The target is a PA2169 family four-helix-bundle protein from Dyella.

Target sequence: MPVAQRHYDIRVLNRLISLTLDSAEQYSQAMGDARSAELTQVLRIRCRERLALSARLRDQVDAIGGDPKDDGSLVAPLQRAMSNLYYVLHEGDWAVVEEVDRREGLLKQKYCDVLQEGHLSPQPRETVLGAYETIQSAREELAKLKRIFRRGHR

Starting binder sequence: DDRDERLYRILSAALKVLLVLAAAAPRADDDDDDDDDGGDGSEIRAATEFVLRVLLALLYYRD

Modelled complex:
Amino acid sequence: MPVAQRHYDIRVLNRLISLTLDSAEQYSQAMGDARSAELTQVLRIRCRERLALSARLRDQVDAIGGDPKDDGSLVAPLQRAMSNLYYVLHEGDWAVVEEVDRREGLLKQKYCDVLQEGHLSPQPRETVLGAYETIQSAREELAKLKRIFRRGHR
Amino acid sequence: DDRDERLYRILSAALKVLLVLAAAAPRADDDDDDDDDGGDGSEIRAATEFVLRVLLALLYYRD
């Protein structure tokens, strides 16, 4: 593998690791604001899932000789503070679901952008694609929850 | 009583955002070409504008 290609793969994978860890922390934060036991359990499952996805990405970085990132993005504390403010302003499970969906949409878009650029080596790309499919499936399930809580909100 | 506690919670949450913004501002990399890693100055600016609007609303409606 050319040195420039490996450096690109590592940089992109580490960025996605960071964002995926931010997502795990978002789900953990949202559990503290959820009231329904059913919603709390969904959020817990998603948190564990995001940690597992980040671990697979970190394994891929190890496999190509990189140093895998183990922490979230620099703006994650700001994002958490903004989410907390949102939850205080808009109390209720509908607010939790809406905020989680908004942030998951941003994560999904980043994965999509990386995959559409087409520059990843085959093995890193396969790992990223698997994670993307998991995120996409989870977001489709979240859309069902949004409809339930939107009806109850209105 | 419940209103006062809710206003306090809103104020506390808004001040937390400001503290995080203040800690991040000198280290923000607003010319970084990574467009969504959180070093983006537009995200910091949007958060600042929103929290200031919340604080101004609290000042106008406390009575």

All structures here are computed, and each gain or loss in binding is a prediction that no measurement has confirmed.

What does A13K+V20A+G38D do to the starting design?

Result: The variant comes out far behind in the prediction, with no reliable bound structure. In the starting design, binder A13 sits against target L85 and V88, V20 rests on target P77 and L78, and G38 grazes target R15. A long, charged lysine may fit poorly among those nonpolar side chains, and alanine offers less surface than valine, but neither can be singled out.

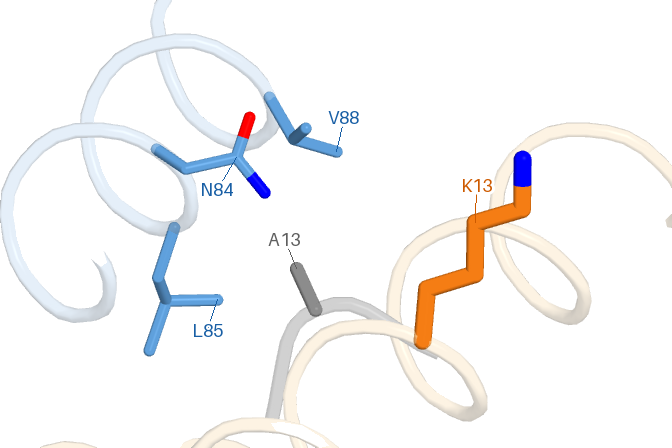
Binder substitution A13K, laid onto the earlier pose near target N84, L85 and V88, with the old side chain gray, the new one orange and target residues blue. Here and below, any dashes link polar atoms that lie close in one sampled model; the discussion ignores those that don't recur across predictions.

How does A28V+A46E+A47S fare?

Result: Predicted affinity is higher, and this becomes the working design. V28, on the binder's first helix, now brushes target L74 and V75. On the second helix, S47 lies against target L78 and M82 just as alanine did, while position 46 makes no lasting contact either way. The added nonpolar touch may help, though the credit belongs to the group.

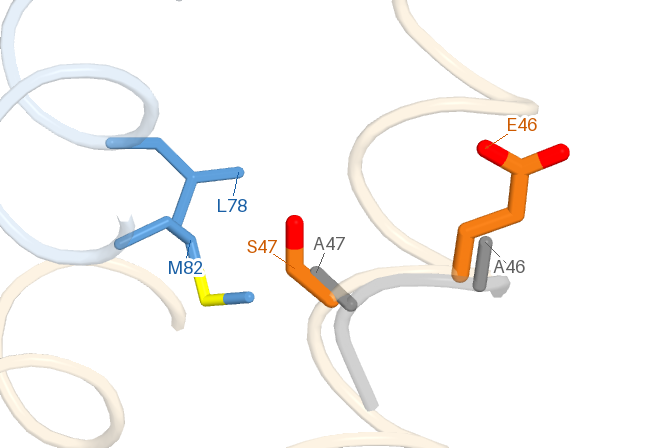
A47S and A46E, with target L78 and M82.

What happens with I10W+L21F?

Result: The pair is predicted to destabilize the complex severely, and no dependable pose emerges. Binder I10 had nestled against target V88 and L89, and L21 against target L78. Both replacements are hydrophobic too, so the likelier trouble is the size and shape of their rings.

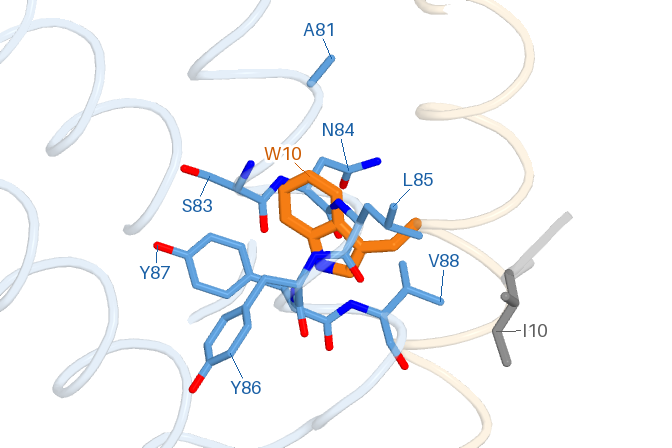
I10W, laid onto the earlier pose near target residues including L85, Y87 and V88.

What is the effect of S47G alone?

Result: Predicted affinity is much lower. Serine touched target L78 and M82, whereas glycine only skims M82, and binder I44 picking up L78 does not make up for it. Removing the side chain probably leaves a gap, and glycine's flexibility may also loosen the helix.

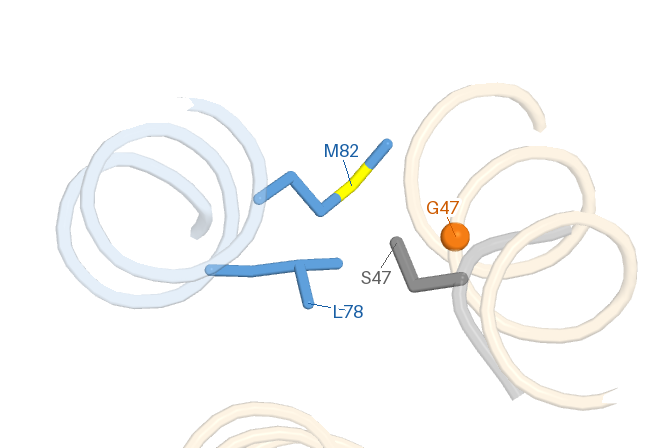
S47G, with target L78 and M82.

Where does A23G+D40N+V54T land?

Result: It falls behind the working design in the prediction. Binder position 23 stays clear of the target, N40 leans on target V75 as aspartate did, and T54 keeps a faint touch on target L89 while losing one on L85. Such small shifts explain little. A helix weakened by glycine, or the lost charge at 40, might contribute.

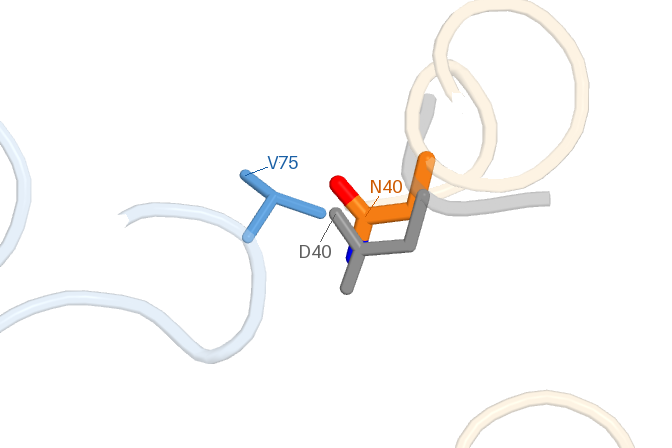
D40N, with target V75.

What about D31N+G39E?

Result: These substitutions are predicted to stabilize the complex, and both join the working design. Neutral N31 settles against target L74, which aspartate hardly reached. E39 forms a salt bridge with target R15 where glycine had no steady partner, and binder E43 gains another with target R103. Better packing and charge pairing are both plausible causes.

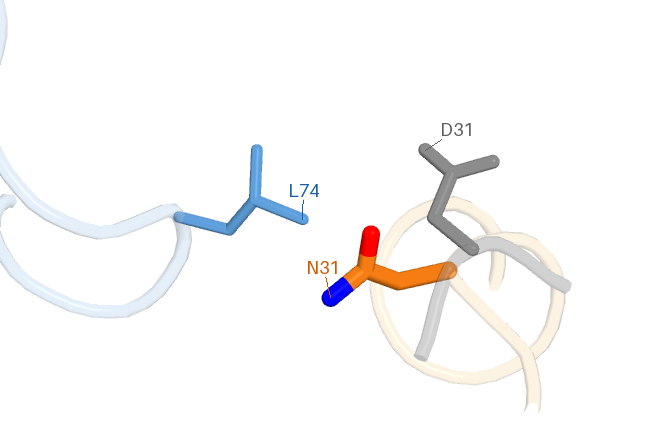
D31N, with target L74.

How does the complex respond to E43R+I44A?

Result: The variant trails by a wide margin in the prediction and cannot be placed reliably. Binder E43 had rested on target Q79 and paired with R103, while I44 lightly touched target L78. Arginine would bring like charges together, and alanine removes nonpolar bulk. Either could matter.

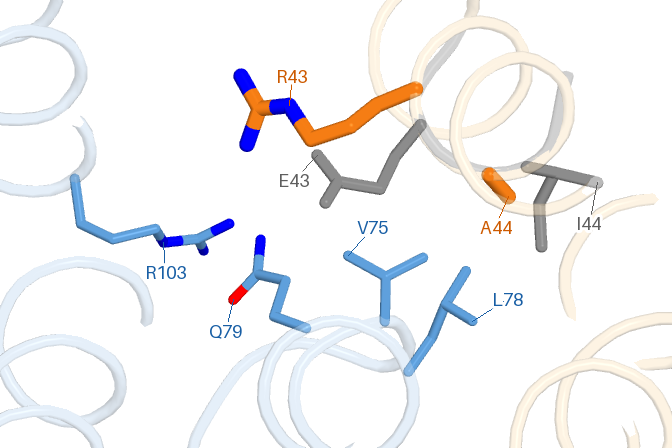
E43R and I44A, laid onto the earlier pose with target V75, L78, Q79 and R103.

What follows from V20F+E43K?

Result: Predicted affinity drops sharply. F20 meets the same target residues as valine did, P77, L78 and A81. K43 has no bridge to target R103 and scarcely reaches Q79. Elsewhere, binder N31 leaves target L74, while D36 gains packing and a salt bridge with target R15. A positive charge at 43 again looks like a possible liability, though the larger ring at 20 may share the blame.

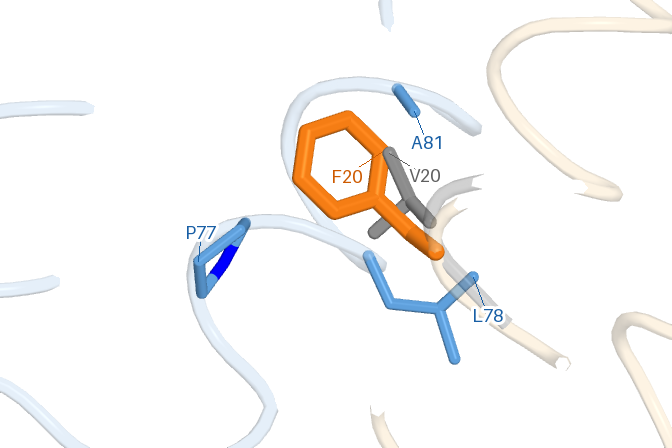
V20F, with target P77, L78 and A81.

And E43I on its own?

Result: It comes out ahead in the prediction and is carried into the working design. Isoleucine gives up the salt bridge to target R103, keeps the contact with Q79 and adds one with V75. That bridge is therefore dispensable in the model. Covering V75 with a branched hydrocarbon side chain appears to be worth more than pairing charges here.

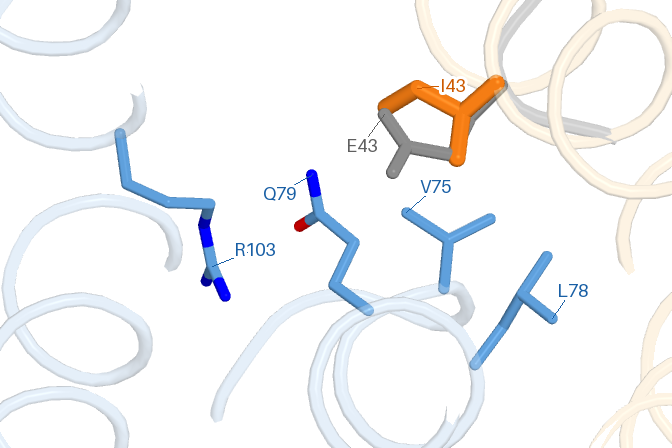
E43I, with target V75, L78, Q79 and R103.

What does L59I change?

Result: Predicted affinity is essentially unchanged, so the working design keeps leucine. Neither side chain at this position on the binder's second helix has a lasting hold on the target, which fits a neutral exchange between similar residues.

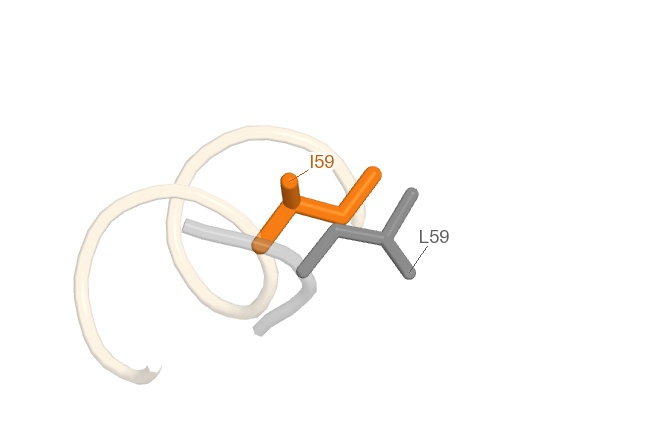
L59I, with no target residue close enough to draw.

How does A13L+L21D+I43A compare?

Result: It is far behind in the prediction, without a trustworthy pose. Binder A13 had touched target L85, L21 had covered L78, and I43 had spanned V75 and Q79. The variant adds bulk at the first site, puts a charge against a leucine at the second and trims a useful side chain at the third. Any of these could be costly.

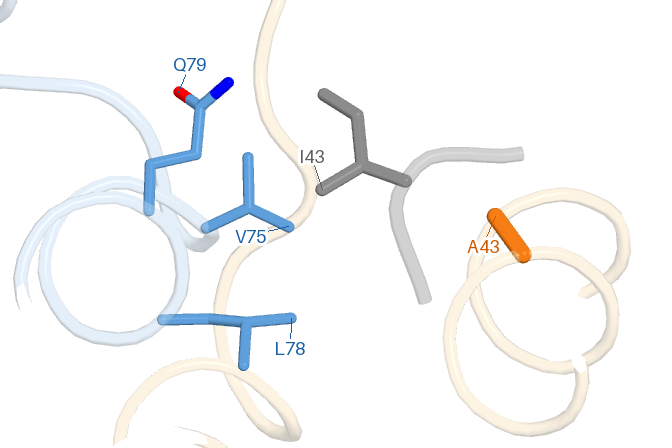
I43A, laid onto the earlier pose with target V75, L78 and Q79.

What comes of I10W+V28Q+D40W?

Result: The complex is predicted to be strongly destabilized, and its arrangement is uncertain. Tryptophan again replaces the isoleucine facing target V88 and L89. Binder V28, which brushed target L74 and V75, turns polar, and D40, which lay on V75, gives up the charge that paired with target R15. Both variants containing I10W fare badly, which casts suspicion on it without isolating it.

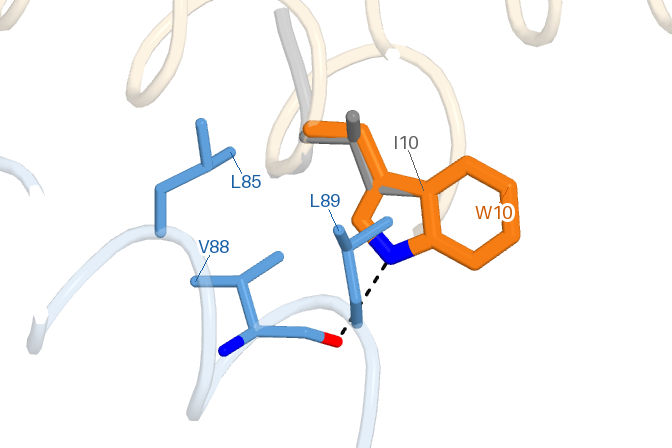
I10W, with target L85, V88 and L89.

What difference does R6H make?

Result: The prediction puts the two about level, and the working design retains arginine. Binder R6 hydrogen-bonds to the backbone of target V88 and L89 and forms a salt bridge with E91. Histidine simply rests against V88. Those polar links may be worth less than they look, perhaps because water competes for them at the edge of the interface.

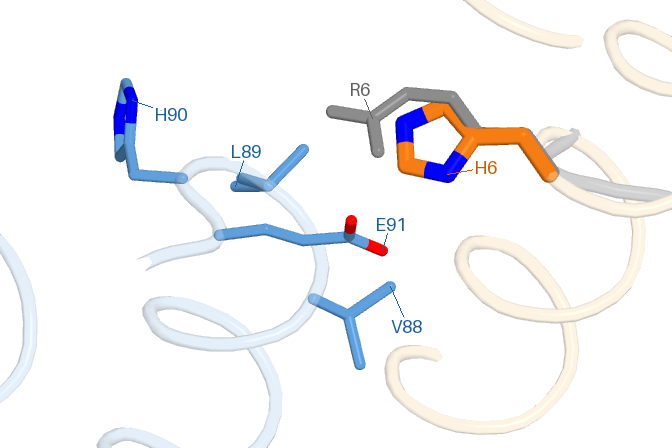
R6H, with target V88, L89, H90 and E91.

How does V17I+D36S+I43M turn out?

Result: Predicted affinity is far lower. I17 keeps valine's partners, target A81, M82 and L85. M43 adds target L78 to V75 and Q79, and loop position 36 has no steady contact before or after. However, binder D40 loses its bridge to target R15, I44 leaves V75, and F50 leaves L89. The longer side chains may nudge the helices out of place, so extra contact at one site need not mean a better fit.

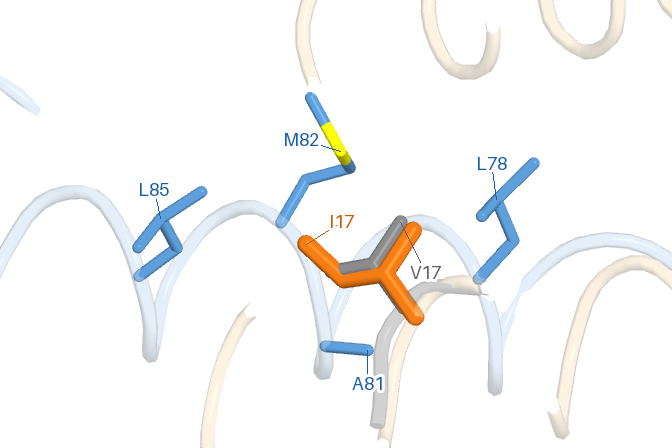
V17I, with target L78, A81, M82 and L85.

What is the outcome of I10L+S47M?

Result: This pair lags far behind in the prediction, and no convincing complex forms. Leucine changes the branching of the binder side chain that met target V88 and L89. Methionine is much longer than the serine tucked against target L78 and M82. Crowding at 47 is a reasonable guess, but the change at 10 cannot be excluded.

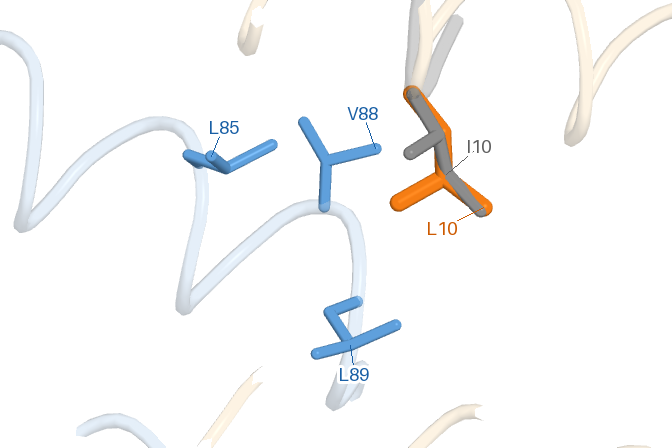
I10L, with target L85, V88 and L89.

What does F50W do?

Result: It is predicted to destabilize the complex. Tryptophan keeps phenylalanine's contacts with target M82, L85 and L89 and reaches Y86 as well. Binder A14 moves onto target L85, but I44 loses V75. The larger ring may tilt the binder, gaining at one end of the interface while losing at the other.

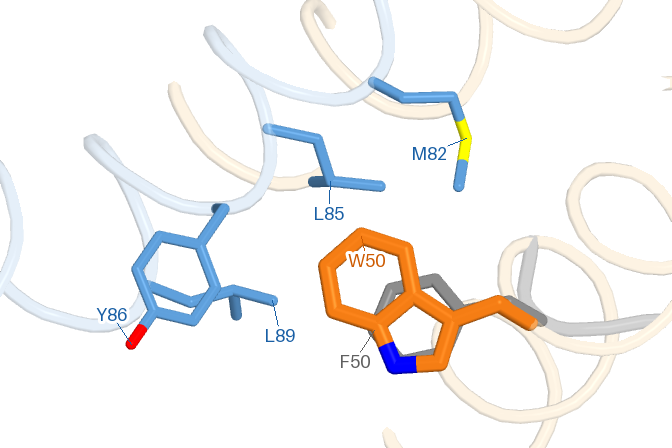
F50W, with target M82, L85, Y86 and L89.

How does A13W+A14Y perform?

Result: Predicted affinity falls steeply, and the bound pose is unresolved. Binder A13 sat against target L85, which A14 just grazed. Large aromatic rings probably cannot fit where the helices approach so closely. All the variants that enlarge position 13 do poorly, although each carries other substitutions.

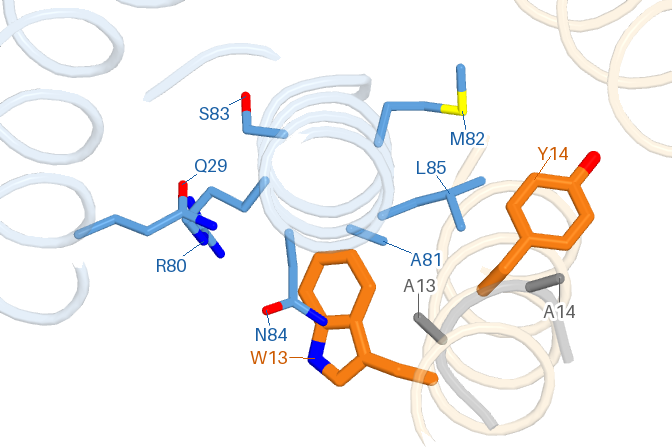
A13W and A14Y, laid onto the earlier pose near target residues including A81, M82, N84 and L85.

The best design overall carries A28V+D31N+G39E+E43I+A46E+A47S. It comes out far ahead of the start in the prediction, with a confidently modelled interface.

Final binder sequence: DDRDERLYRILSAALKVLLVLAAAAPRVDDNDDDDDDGEDGSIIRESTEFVLRVLLALLYYRD

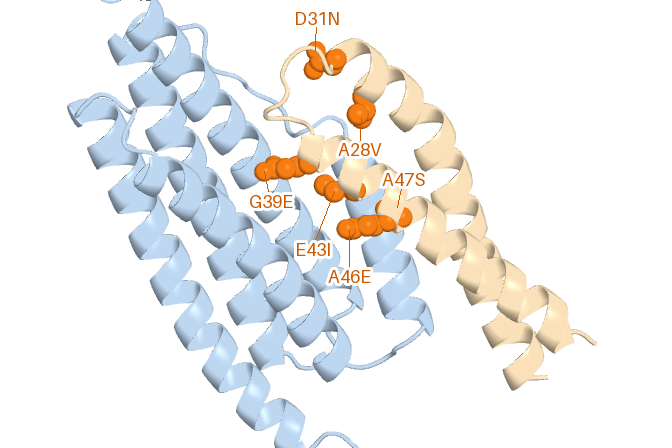
The final complex, with the target pale blue, the binder pale orange and side chains that differ from the start shown as orange spheres.

The predictions favor a binder that covers the target's nonpolar stretch from L74 to L89 with closely fitted side chains. On the binder's first helix, that means medium aliphatic residues at I10, V17, V20 and L21, and a small A13 beside target L85. On the second, it means a small side chain at 47 against target L78 and M82, phenylalanine at 50 across M82, L85 and L89, and isoleucines at 43 and 44 over V75. The preferences at 43, 47 and 50 have the firmest support, since each was tested by a single substitution.

Around that core, the favored design places neutral N31 on target L74 and acidic E39 and D40 by target R15, with E39 also reaching K110. Binder R6 and R9 pair with target E91, though histidine serves about as well at 6. The predictions argue against glycine at 47 and tryptophan at 50. On the less direct evidence of combined substitutions, they also discourage positive charge at 43, charges against the target's leucines, and extra bulk at 10, 13, 14, 20 or 47.